# Designing a nanobody against a PadR family regulator

## The starting design

The starting design is a 121-residue nanobody (VHH) that lies across a helical surface and the neighboring strands of its target, a PadR family transcriptional regulator from Clostridia. All structures and binding effects described here come from computation, and none has been measured.

Target sequence: MTNKSQMLKGILEGCVLKILNDEPCYSGELVVKLKEKGFDTVSEGTLFPMLLRLENKGLFDVERVSNPLGPSRKYYRLNDTGKAELTKFIKEWEEFRSLIDSVLEGKQ

Starting nanobody: QVQLVESGGGLVQAGGSLRLSCTASGYSISTYHLAWYRQAPGKERELVAAIFSEEDIDYADSVKGRFTISRDNTKNTVSLQMDSLKPEDTAVYYCNAVYVDDSTGWEYEFWGQGTQVTVSS

Here is the predicted structure of the unmutated complex.
């Protein structure tokens, strides 16, 4: 039995980088965009650890916007380091996809 | 409001161990992402360890294999076991808790006051 969520674990970070490169946004907006692309099981809770990791690796310029009544939101923008990481991911994905397609199609 | 109180800091010789503890009051920590950060003089605050779930834990590269984060929801406590301490681990260590509202993306973030860890050579 194939679990689509398990197959997607290894690539979600790259997808997040791509979406943020196309348009900076808040994490709530990122969840919406991912769901529109078919990532139906993502939530703020499942993205928060990933976003924190990527932020701590220095891939984002983050603007924190505060609610006067206490909470805040982070506006995520991919910085130059993050764009380089995205470029690397895209190259690695193309190579990986070609390998997998060759096996699964059986004709390459 | 979540209030976080750290304890367990102090002076220790290089190679020694310390265990930091952070107790939350007012609210259960079970719905929060929990972390330890540290800040050395003249440096920016940096993530040391985060626990998002029992199977989803992060460590800074500089502390991997030496530090262990854990939480006890029954005691409302998150802990950081620090082994094989080095002088470069000297810093104020801060407990951090974050709740993220899934519907809005608003983050409710709380910090402790910090506890000093000093590692002598």
């Amino acid at each position: 039995m194939t679990n689509k969520s398990q197959m997607l674990k290894g690539i979600l970070e790259g997808c997040v980088l791509k979406i943020l490169n196309d348009e900076p946004c808040y994490s709530g907006e990122l969840v919406v965009k991912l769901k529109e692309k078919g990532f139906d099981t993502v939530s703020e809770g499942t993205l928060f650890p990933m976003l924190l990791r990527l932020e701590n690796k220095g891939l984002f310029d983050v603007e924190r916007v505060s609610n006067p009544l206490g909470p805040s939101r982070k506006y995520y923008r991919l910085n130059d380091t993050g764009k380089a990481e995205l470029t690397k991911f895209i190259k690695e994905w193309e190579e990986f996809r070609s390998l997998i397609d060759s096996v699964l199609e059986g004709k390459q | 409001q979540v209030q976080l109180v750290e304890s367990g800091g102090g002076l220790v010789q290089a190679g020694g161990s310390l265990r930091l503890s952070c107790t939350a009051s007012g609210y259960s920590i079970s719905t929060y992402h929990l972390a330890w950060y540290r800040q050395a003089p003249g440096k920016e605050r940096e993530l040391v360890a985060a626990i998002f779930s029992e199977e989803d834990i992060d460590y800074a590269d500089s502390v991997k294999g030496r530090f262990t984060i854990s939480r006890d929801n029954t005691k409302n406590t998150v802990s950081l076991q620090m082994d094989s301490l080095k002088p470069e681990d000297t810093a104020v260590y801060y407990c951090n808790a974050v709740y993220v509202d899934d519907s809005t993306g608003w983050e409710y973030e709380f910090w402790g006051q910090g506890t000093q860890v000093t590692v002598s050579s």

Numbering is sequential along each chain and follows no antibody scheme.

On the helical surface, the target's Phe48 is surrounded by the binder's His33 from CDR1, Phe52 from CDR2, and Val98, Val100 and Glu107 from CDR3. Nearby, the binder's Asp56 and Asp58 form salt bridges with the target's Arg53, and framework residue Leu47 rests against the target's Asn56.

CDR3 also reaches the strands. Its Trp106 and Tyr108 lie against the target's Pro71, Glu107 pairs backbone to backbone with the target's Ser72, and Glu107 and Glu109 form salt bridges with the target's Arg64.

Each trial makes substitutions in the binder and is compared with the working design, meaning the best one so far.

## Trial 1: H33F/D101P/D102E

In CDR1, His33 touches the target's Phe48. In CDR3, Asp101 only grazes the target's Glu44, and Asp102 hydrogen-bonds to the backbone of the target's Gly45. H33F/D101P/D102E probably leaves the binder holding the target more tightly, by prediction, and becomes the working design.

Phe33 covers the target's Gly45 and Pro49 as well as Phe48, while Pro101 stays marginal. The longer Glu102 hydrogen-bonds to the target's Ser43 and the backbone of Glu44 and Gly45. Broader nonpolar contact and better polar reach are both plausible contributors, but their effects cannot be separated.

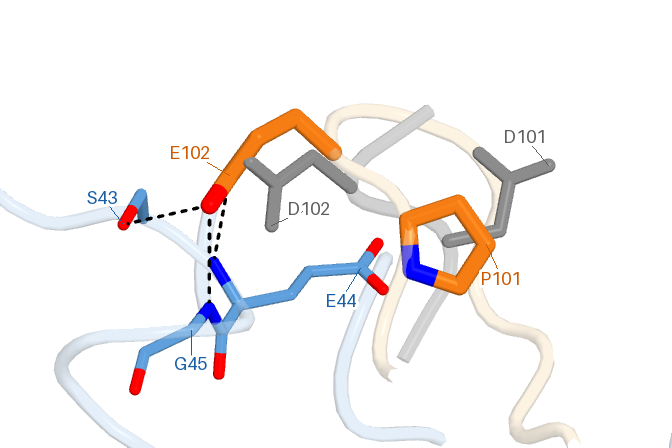
D102E and D101P beside the target's Ser43, Glu44 and Gly45, with old side chains in gray, new ones in orange and target residues in blue. The close-ups each come from a single predicted structure, whose polar contacts are dashed; the text goes by what most predictions agree on, which may be fewer bonds.

## Trial 2: W106D

Trp106 in CDR3 spreads over the target's Asn67, Pro71, Ser72 and Arg73. When binding is evaluated for W106D, the substitution is predicted neither to help nor to hurt, so the working design stands.

Asp106 keeps the Pro71 contact and forms a salt bridge with Arg73, while the binder's Glu102 loses its bonds to the target backbone. The charge pair may offset these losses, or the large ring may contribute little.

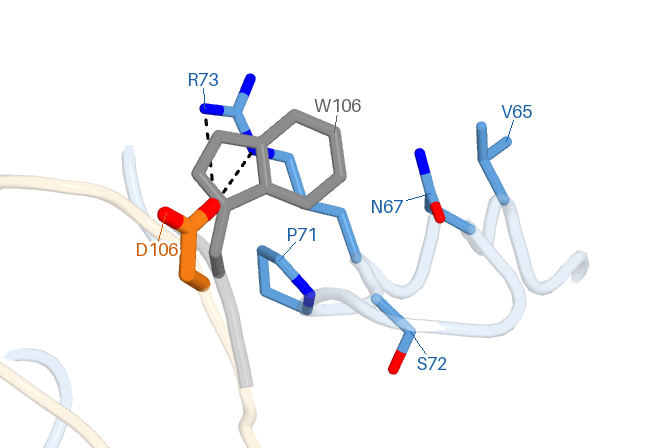
W106D with the target's Asn67, Pro71, Ser72 and Arg73.

## Trial 3: D56Y

Asp56 in CDR2 forms a salt bridge with the target's Arg53. If D56Y goes ahead, the working design is expected to remain the better binder, so the substitution is dropped.

Tyr56 finds no lasting contact. The binder's Phe52 also loses touch with Arg53, and Glu102 loses its bond to the target's Gly45. The likely cost is giving up a polar partner for the arginine with nothing in return.

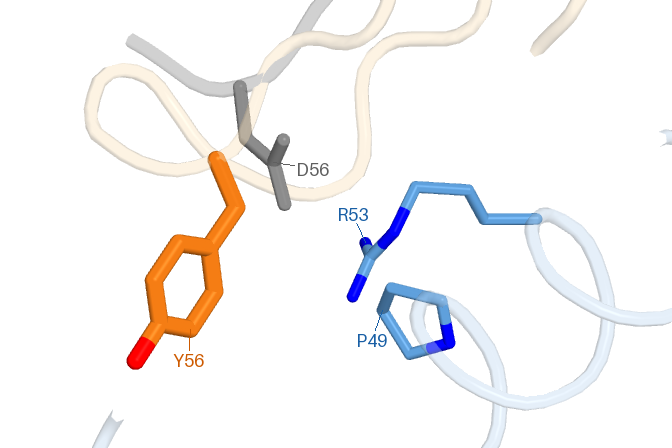
D56Y near the target's Pro49 and Arg53.

## Trial 4: F33L

The binder's Phe33 covers the target's Gly45, Phe48 and Pro49. Once F33L is introduced, the modelled interaction weakens greatly, and Phe33 stays.

Leu33 reaches only Phe48, and the binder's Phe52 loses contact with the target's Phe48, Leu52 and Arg53. Being hydrophobic is apparently not enough here. A broad, flat ring seems to cover the helix while also supporting its neighbor in CDR2.

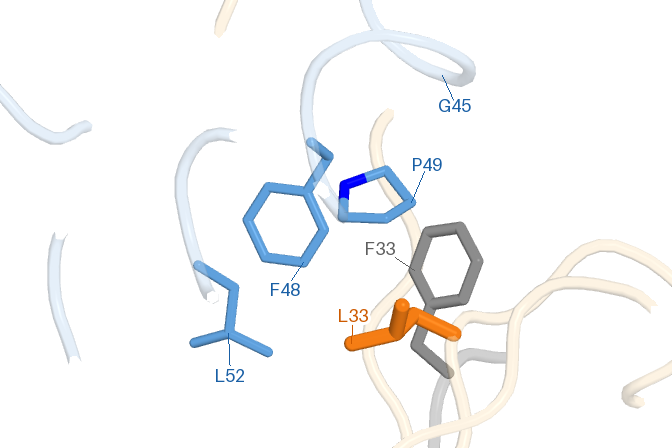
F33L with the target's Gly45, Phe48, Pro49 and Leu52.

## Trial 5: W106N

This substitution replaces the binder's Trp106, which lies along the target's Asn67, Pro71, Ser72 and Arg73, with a small neutral amide. W106N is predicted to leave the binder holding the target about as tightly, and it is not adopted.

Asn106 touches only Pro71. With no salt bridge to compensate this time, the result suggests that the tryptophan's wide contact adds little.

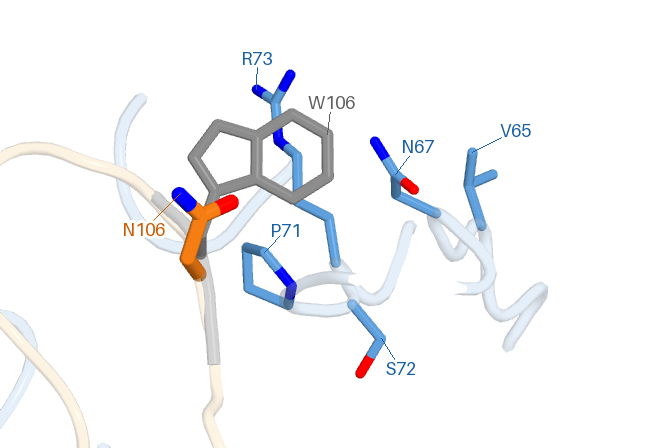
W106N with the target's Asn67, Pro71, Ser72 and Arg73.

## Trial 6: F52Y/T104Y/W106S

The binder's Phe52 contacts the target's Phe48, Pro49, Leu52 and Arg53. Thr104 bonds through its backbone to the target's Glu44, and Trp106 lies on the strands. Evaluated together, F52Y/T104Y/W106S hurts predicted binding badly and is discarded.

Tyr52 loses Arg53, Tyr104 only brushes Glu44, and Ser106 bonds to Glu44 and Arg73. CDR3 gains hydrogen bonds to the target's Ser27, Gly28 and Tyr76, but Glu102 loses those to Ser43 and Glu44, and Phe33 loses Pro49. The new bonds apparently cannot make up for the disturbed helix contacts, although no single substitution can be blamed.

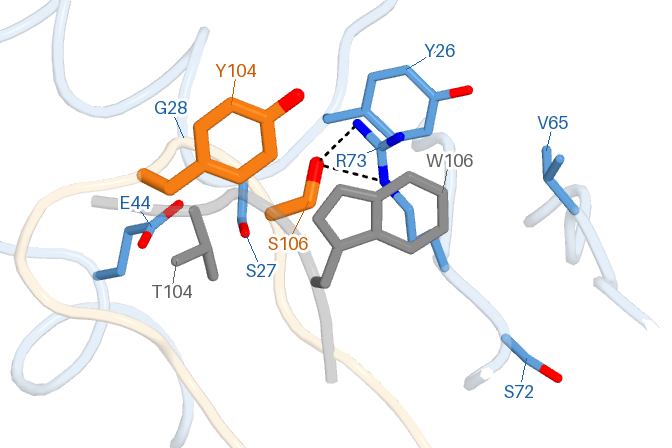
W106S and T104Y among the target's Ser27, Gly28, Glu44, Ser72 and Arg73.

## Trial 7: D56R

Here the charge is reversed on the binder's Asp56, which pairs with the target's Arg53. If D56R goes ahead, the variant is predicted to bind less well than the working design, which is retained.

Arg56 rests against the target's Pro49, and the binder's Phe52 and Asp58 both lose Arg53. A positive charge beside that arginine probably repels it, disrupting the neighbors' contacts too.

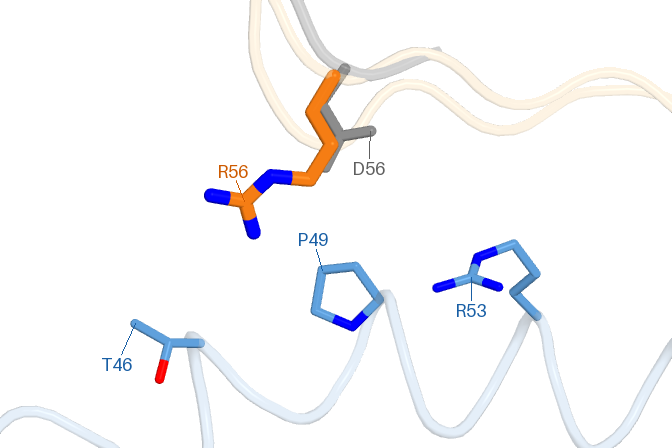
D56R near the target's Thr46, Pro49 and Arg53.

## Trial 8: T104V

Thr104 in CDR3 uses its backbone to hydrogen-bond to the target's Glu44. Once T104V swaps its hydroxyl for a methyl group, the computed interaction strengthens, and this variant becomes the working design.

The backbone of Val104 bonds to the target's Arg73 as well as Glu44, and the binder's Glu102 settles against Glu44. Since the valine side chain makes no evident contact, the benefit may come from how the loop sits.

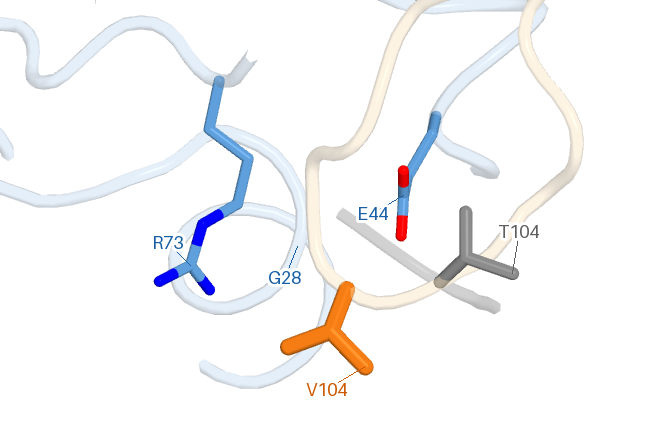
T104V with the target's Gly28, Glu44 and Arg73.

## Trial 9: D56Y

With Val104 in place, the binder's Asp56 still forms its salt bridge with the target's Arg53. In this background, D56Y probably leaves the modelled binder holding the target less tightly, and Asp56 is kept.

Tyr56 now touches the target's Pro49, but the binder's Asp58 loses its salt bridge, Phe52 loses Arg53, and Phe33 loses Gly45. A nonpolar contact seems a poor exchange for a direct bond to the arginine.

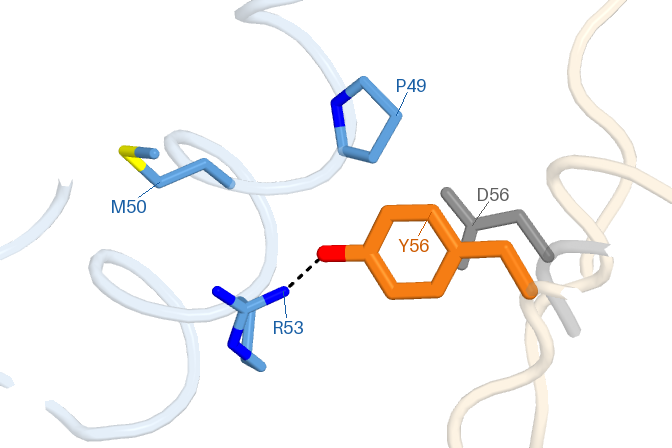
D56Y near the target's Pro49, Met50 and Arg53.

## Trial 10: V100I

Val100 in CDR3 fits against the target's Glu44, Gly45 and Phe48. Evaluation of V100I, which adds a single carbon, predicts that it hurts binding, so valine stays.

Ile100 loses Gly45, and the binder's Glu102 loses its hydrogen bonds to the target's Ser43 and Glu44. A salt bridge regained between the binder's Glu107 and the target's Arg64 does not rescue the variant. Even this much extra bulk may lift the loop away from the helix.

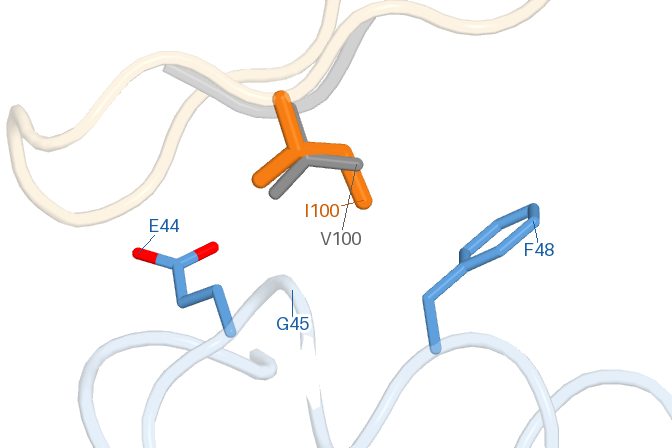
V100I against the target's Glu44, Gly45 and Phe48.

## Trial 11: V100F

The binder's Val100, next to the target's Glu44, Gly45 and Phe48, now becomes aromatic. If V100F goes ahead, the working design is expected to be by far the better binder, and it carries on unchanged.

Phe100 also loses Gly45 and costs the binder's Glu102 the same hydrogen bonds. The penalty grows with side-chain size, which points to a tight space.

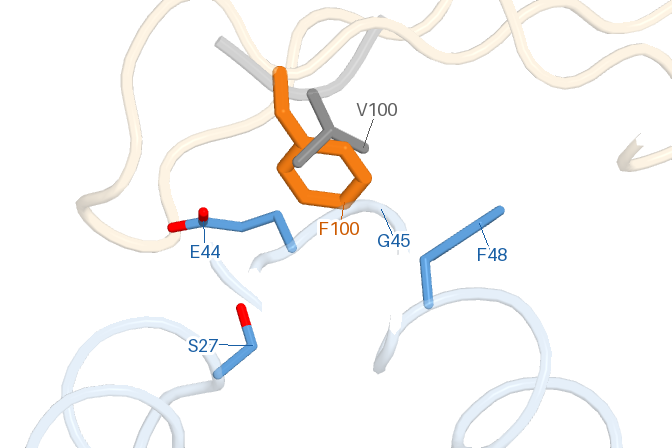
V100F with the target's Ser27, Glu44, Gly45 and Phe48.

## Trial 12: D58L

Asp58 in CDR2 lies against the target's Arg53 and forms a salt bridge with it. Once D58L is introduced, the predicted interaction grows stronger, and the substitution joins the working design.

Leu58 keeps the contact without the charge, and the backbone of the binder's Ile57 gains a hydrogen bond to Arg53. Arginine has a nonpolar stem as well as a charged tip. With Asp56 already serving the tip, a larger uncharged neighbor may be more useful than another acid.

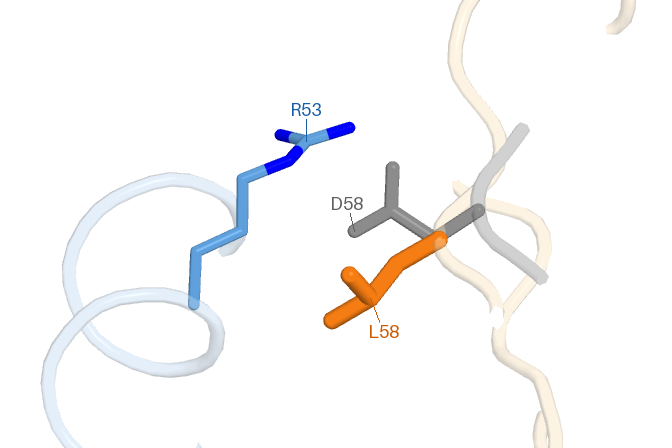
D58L beside the target's Arg53.

## Trial 13: A50G

Ala50 in CDR2 makes only glancing contact with the target's Leu52. A50G is predicted to leave the binder holding the target less tightly, so alanine remains.

Gly50 has no stable contact, the binder's Phe52 and Ile57 lose Arg53, and Glu102 no longer rests against the target's Ser43. The missing methyl contact hardly explains this alone. Glycine may leave a cavity or loosen the strand leading into the loop.

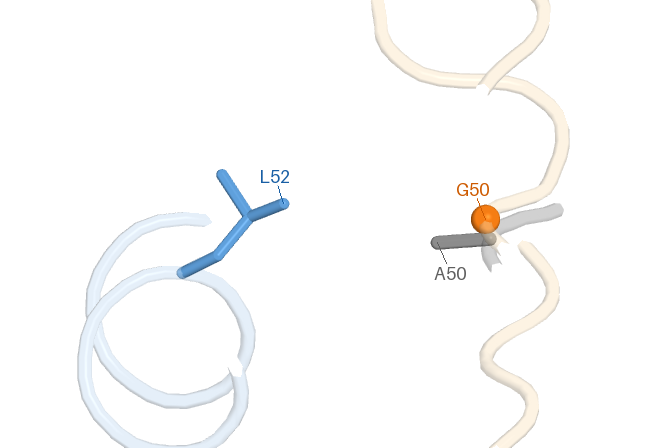
A50G near the target's Leu52.

## Trial 14: F52M/V98K/Y108P

The binder's Phe52 spans the target's Phe48, Pro49, Leu52 and Arg53, while Val98 touches Phe48 and Tyr108 touches Pro71. When evaluated, F52M/V98K/Y108P does severe harm to predicted binding and is set aside.

The variant cannot be placed reliably on the target, so its contacts are unknown. Losing a ring, putting a charge beside Phe48 and constraining the CDR3 backbone could each contribute.

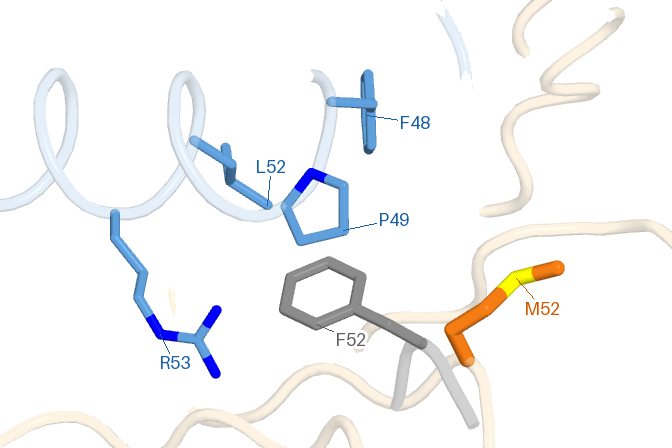
F52M with the target's Phe48, Pro49, Leu52 and Arg53, shown by laying the variant onto the earlier design's pose.

## Trial 15: D56N

The binder's Asp56, paired with the target's Arg53, loses its charge but keeps its shape. If D56N goes ahead, the variant is expected roughly to match the working design, which therefore stays.

Asn56 hydrogen-bonds to Arg53. The binder's Phe52 and Ile57 lose that arginine, while Val100 regains contact with the target's Gly45. Taken with the tyrosine and arginine variants, this suggests that a short side chain able to accept a hydrogen bond matters more than the charge.

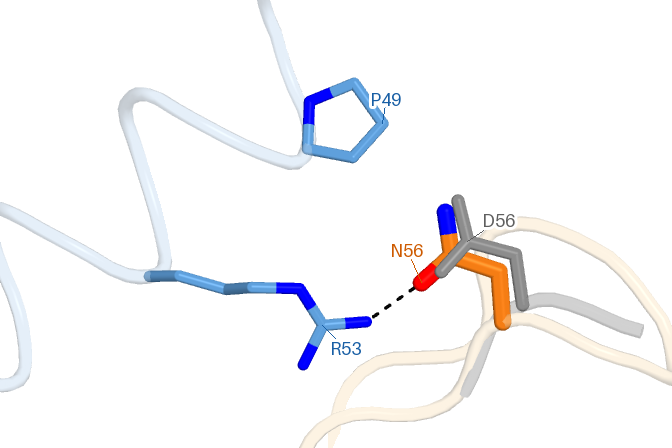
D56N near the target's Pro49 and Arg53.

## Trial 16: E54P/L58Y/V104R

In CDR2, Glu54 has no lasting target contact and Leu58 lies against the target's Arg53. In CDR3, the backbone of Val104 bonds to the target's Glu44 and Arg73. Once E54P/L58Y/V104R is introduced, the modelled interaction strengthens, giving a new working design.

Tyr58 keeps the Arg53 contact and adds a hydrogen bond to the target's Asn56, although the binder's Ile57 loses its bond to Arg53. Arg104 keeps the same backbone bonds, and Pro54 stays clear of the target. The tyrosine's new bond is the most visible gain, but loop stiffening by proline or the shift in charge could also matter.

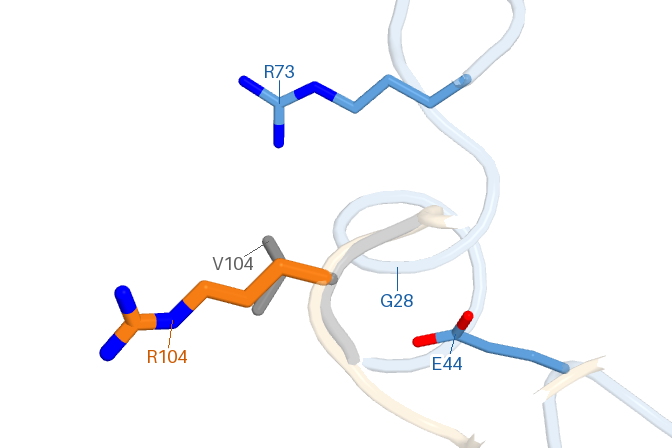
V104R with the target's Gly28, Glu44 and Arg73.

## Trial 17: F33I/G105Q/E109D

The binder's Phe33 covers the target's Gly45, Phe48 and Pro49. Gly105 bonds through its backbone to the target's Glu44, and Glu109 forms a salt bridge with the target's Arg64. F33I/G105Q/E109D probably leaves the binder holding the target far less tightly, according to the prediction, and is not kept.

No dependable binding arrangement emerges. Removing the ring at position 33 echoes F33L, but replacing a flexible glycine or shortening the acid could also be responsible.

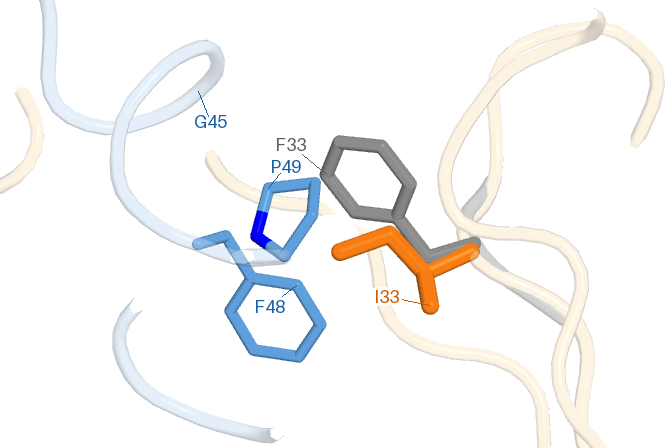
F33I with the target's Gly45, Phe48 and Pro49, shown by laying the variant onto the earlier design's pose.

## The final design

The best design overall is the one from trial 16, which differs from the start by H33F/E54P/D58Y/D101P/D102E/T104R. It is predicted to bind far better than the starting nanobody, and its interface is modelled with confidence.

Final nanobody: QVQLVESGGGLVQAGGSLRLSCTASGYSISTYFLAWYRQAPGKERELVAAIFSPEDIYYADSVKGRFTISRDNTKNTVSLQMDSLKPEDTAVYYCNAVYVPESRGWEYEFWGQGTQVTVSS

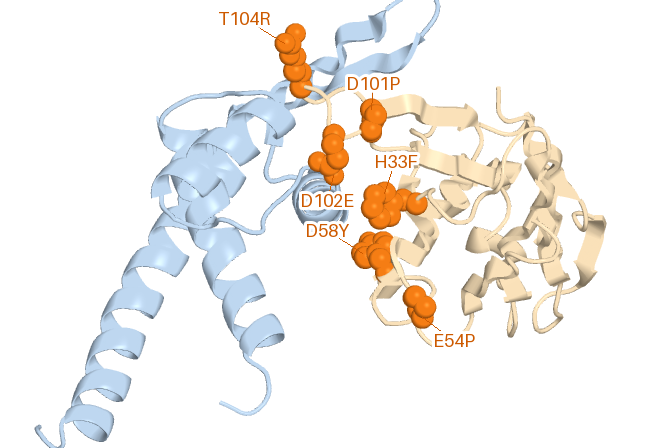
The whole final complex, with the target in pale blue, the binder in pale orange and side chains that differ from the start as orange spheres.

## What this target wants from a binder

The predictions favor a close nonpolar fit around the target's Gly45, Phe48, Pro49 and Leu52. The binder supplies it with phenylalanines at 33 and 52 and valines at 98 and 100. Single substitutions support the ring at 33, a side chain no larger than valine at 100, and alanine over glycine at 50. The evidence for 52 and 98 comes only from combined changes.

At the target's Arg53, the predictions favor a short hydrogen-bond acceptor, aspartate or asparagine, at binder position 56. Position 58 does well with a larger uncharged residue such as leucine, or tyrosine, which also reaches the target's Asn56.

In CDR3, the favored designs keep Glu102 bonded around the target's Ser43 to Gly45, and the backbone at 104 bonded to the target's Glu44 and Arg73, with either valine or arginine as the side chain. Binder residues 106 to 109 hold the target's strands, where position 106 tolerates aspartate or asparagine in place of tryptophan.

The changes the predictions advise against are an aliphatic residue at 33, glycine at 50, a bulky or positive residue at 56, and extra volume at 100.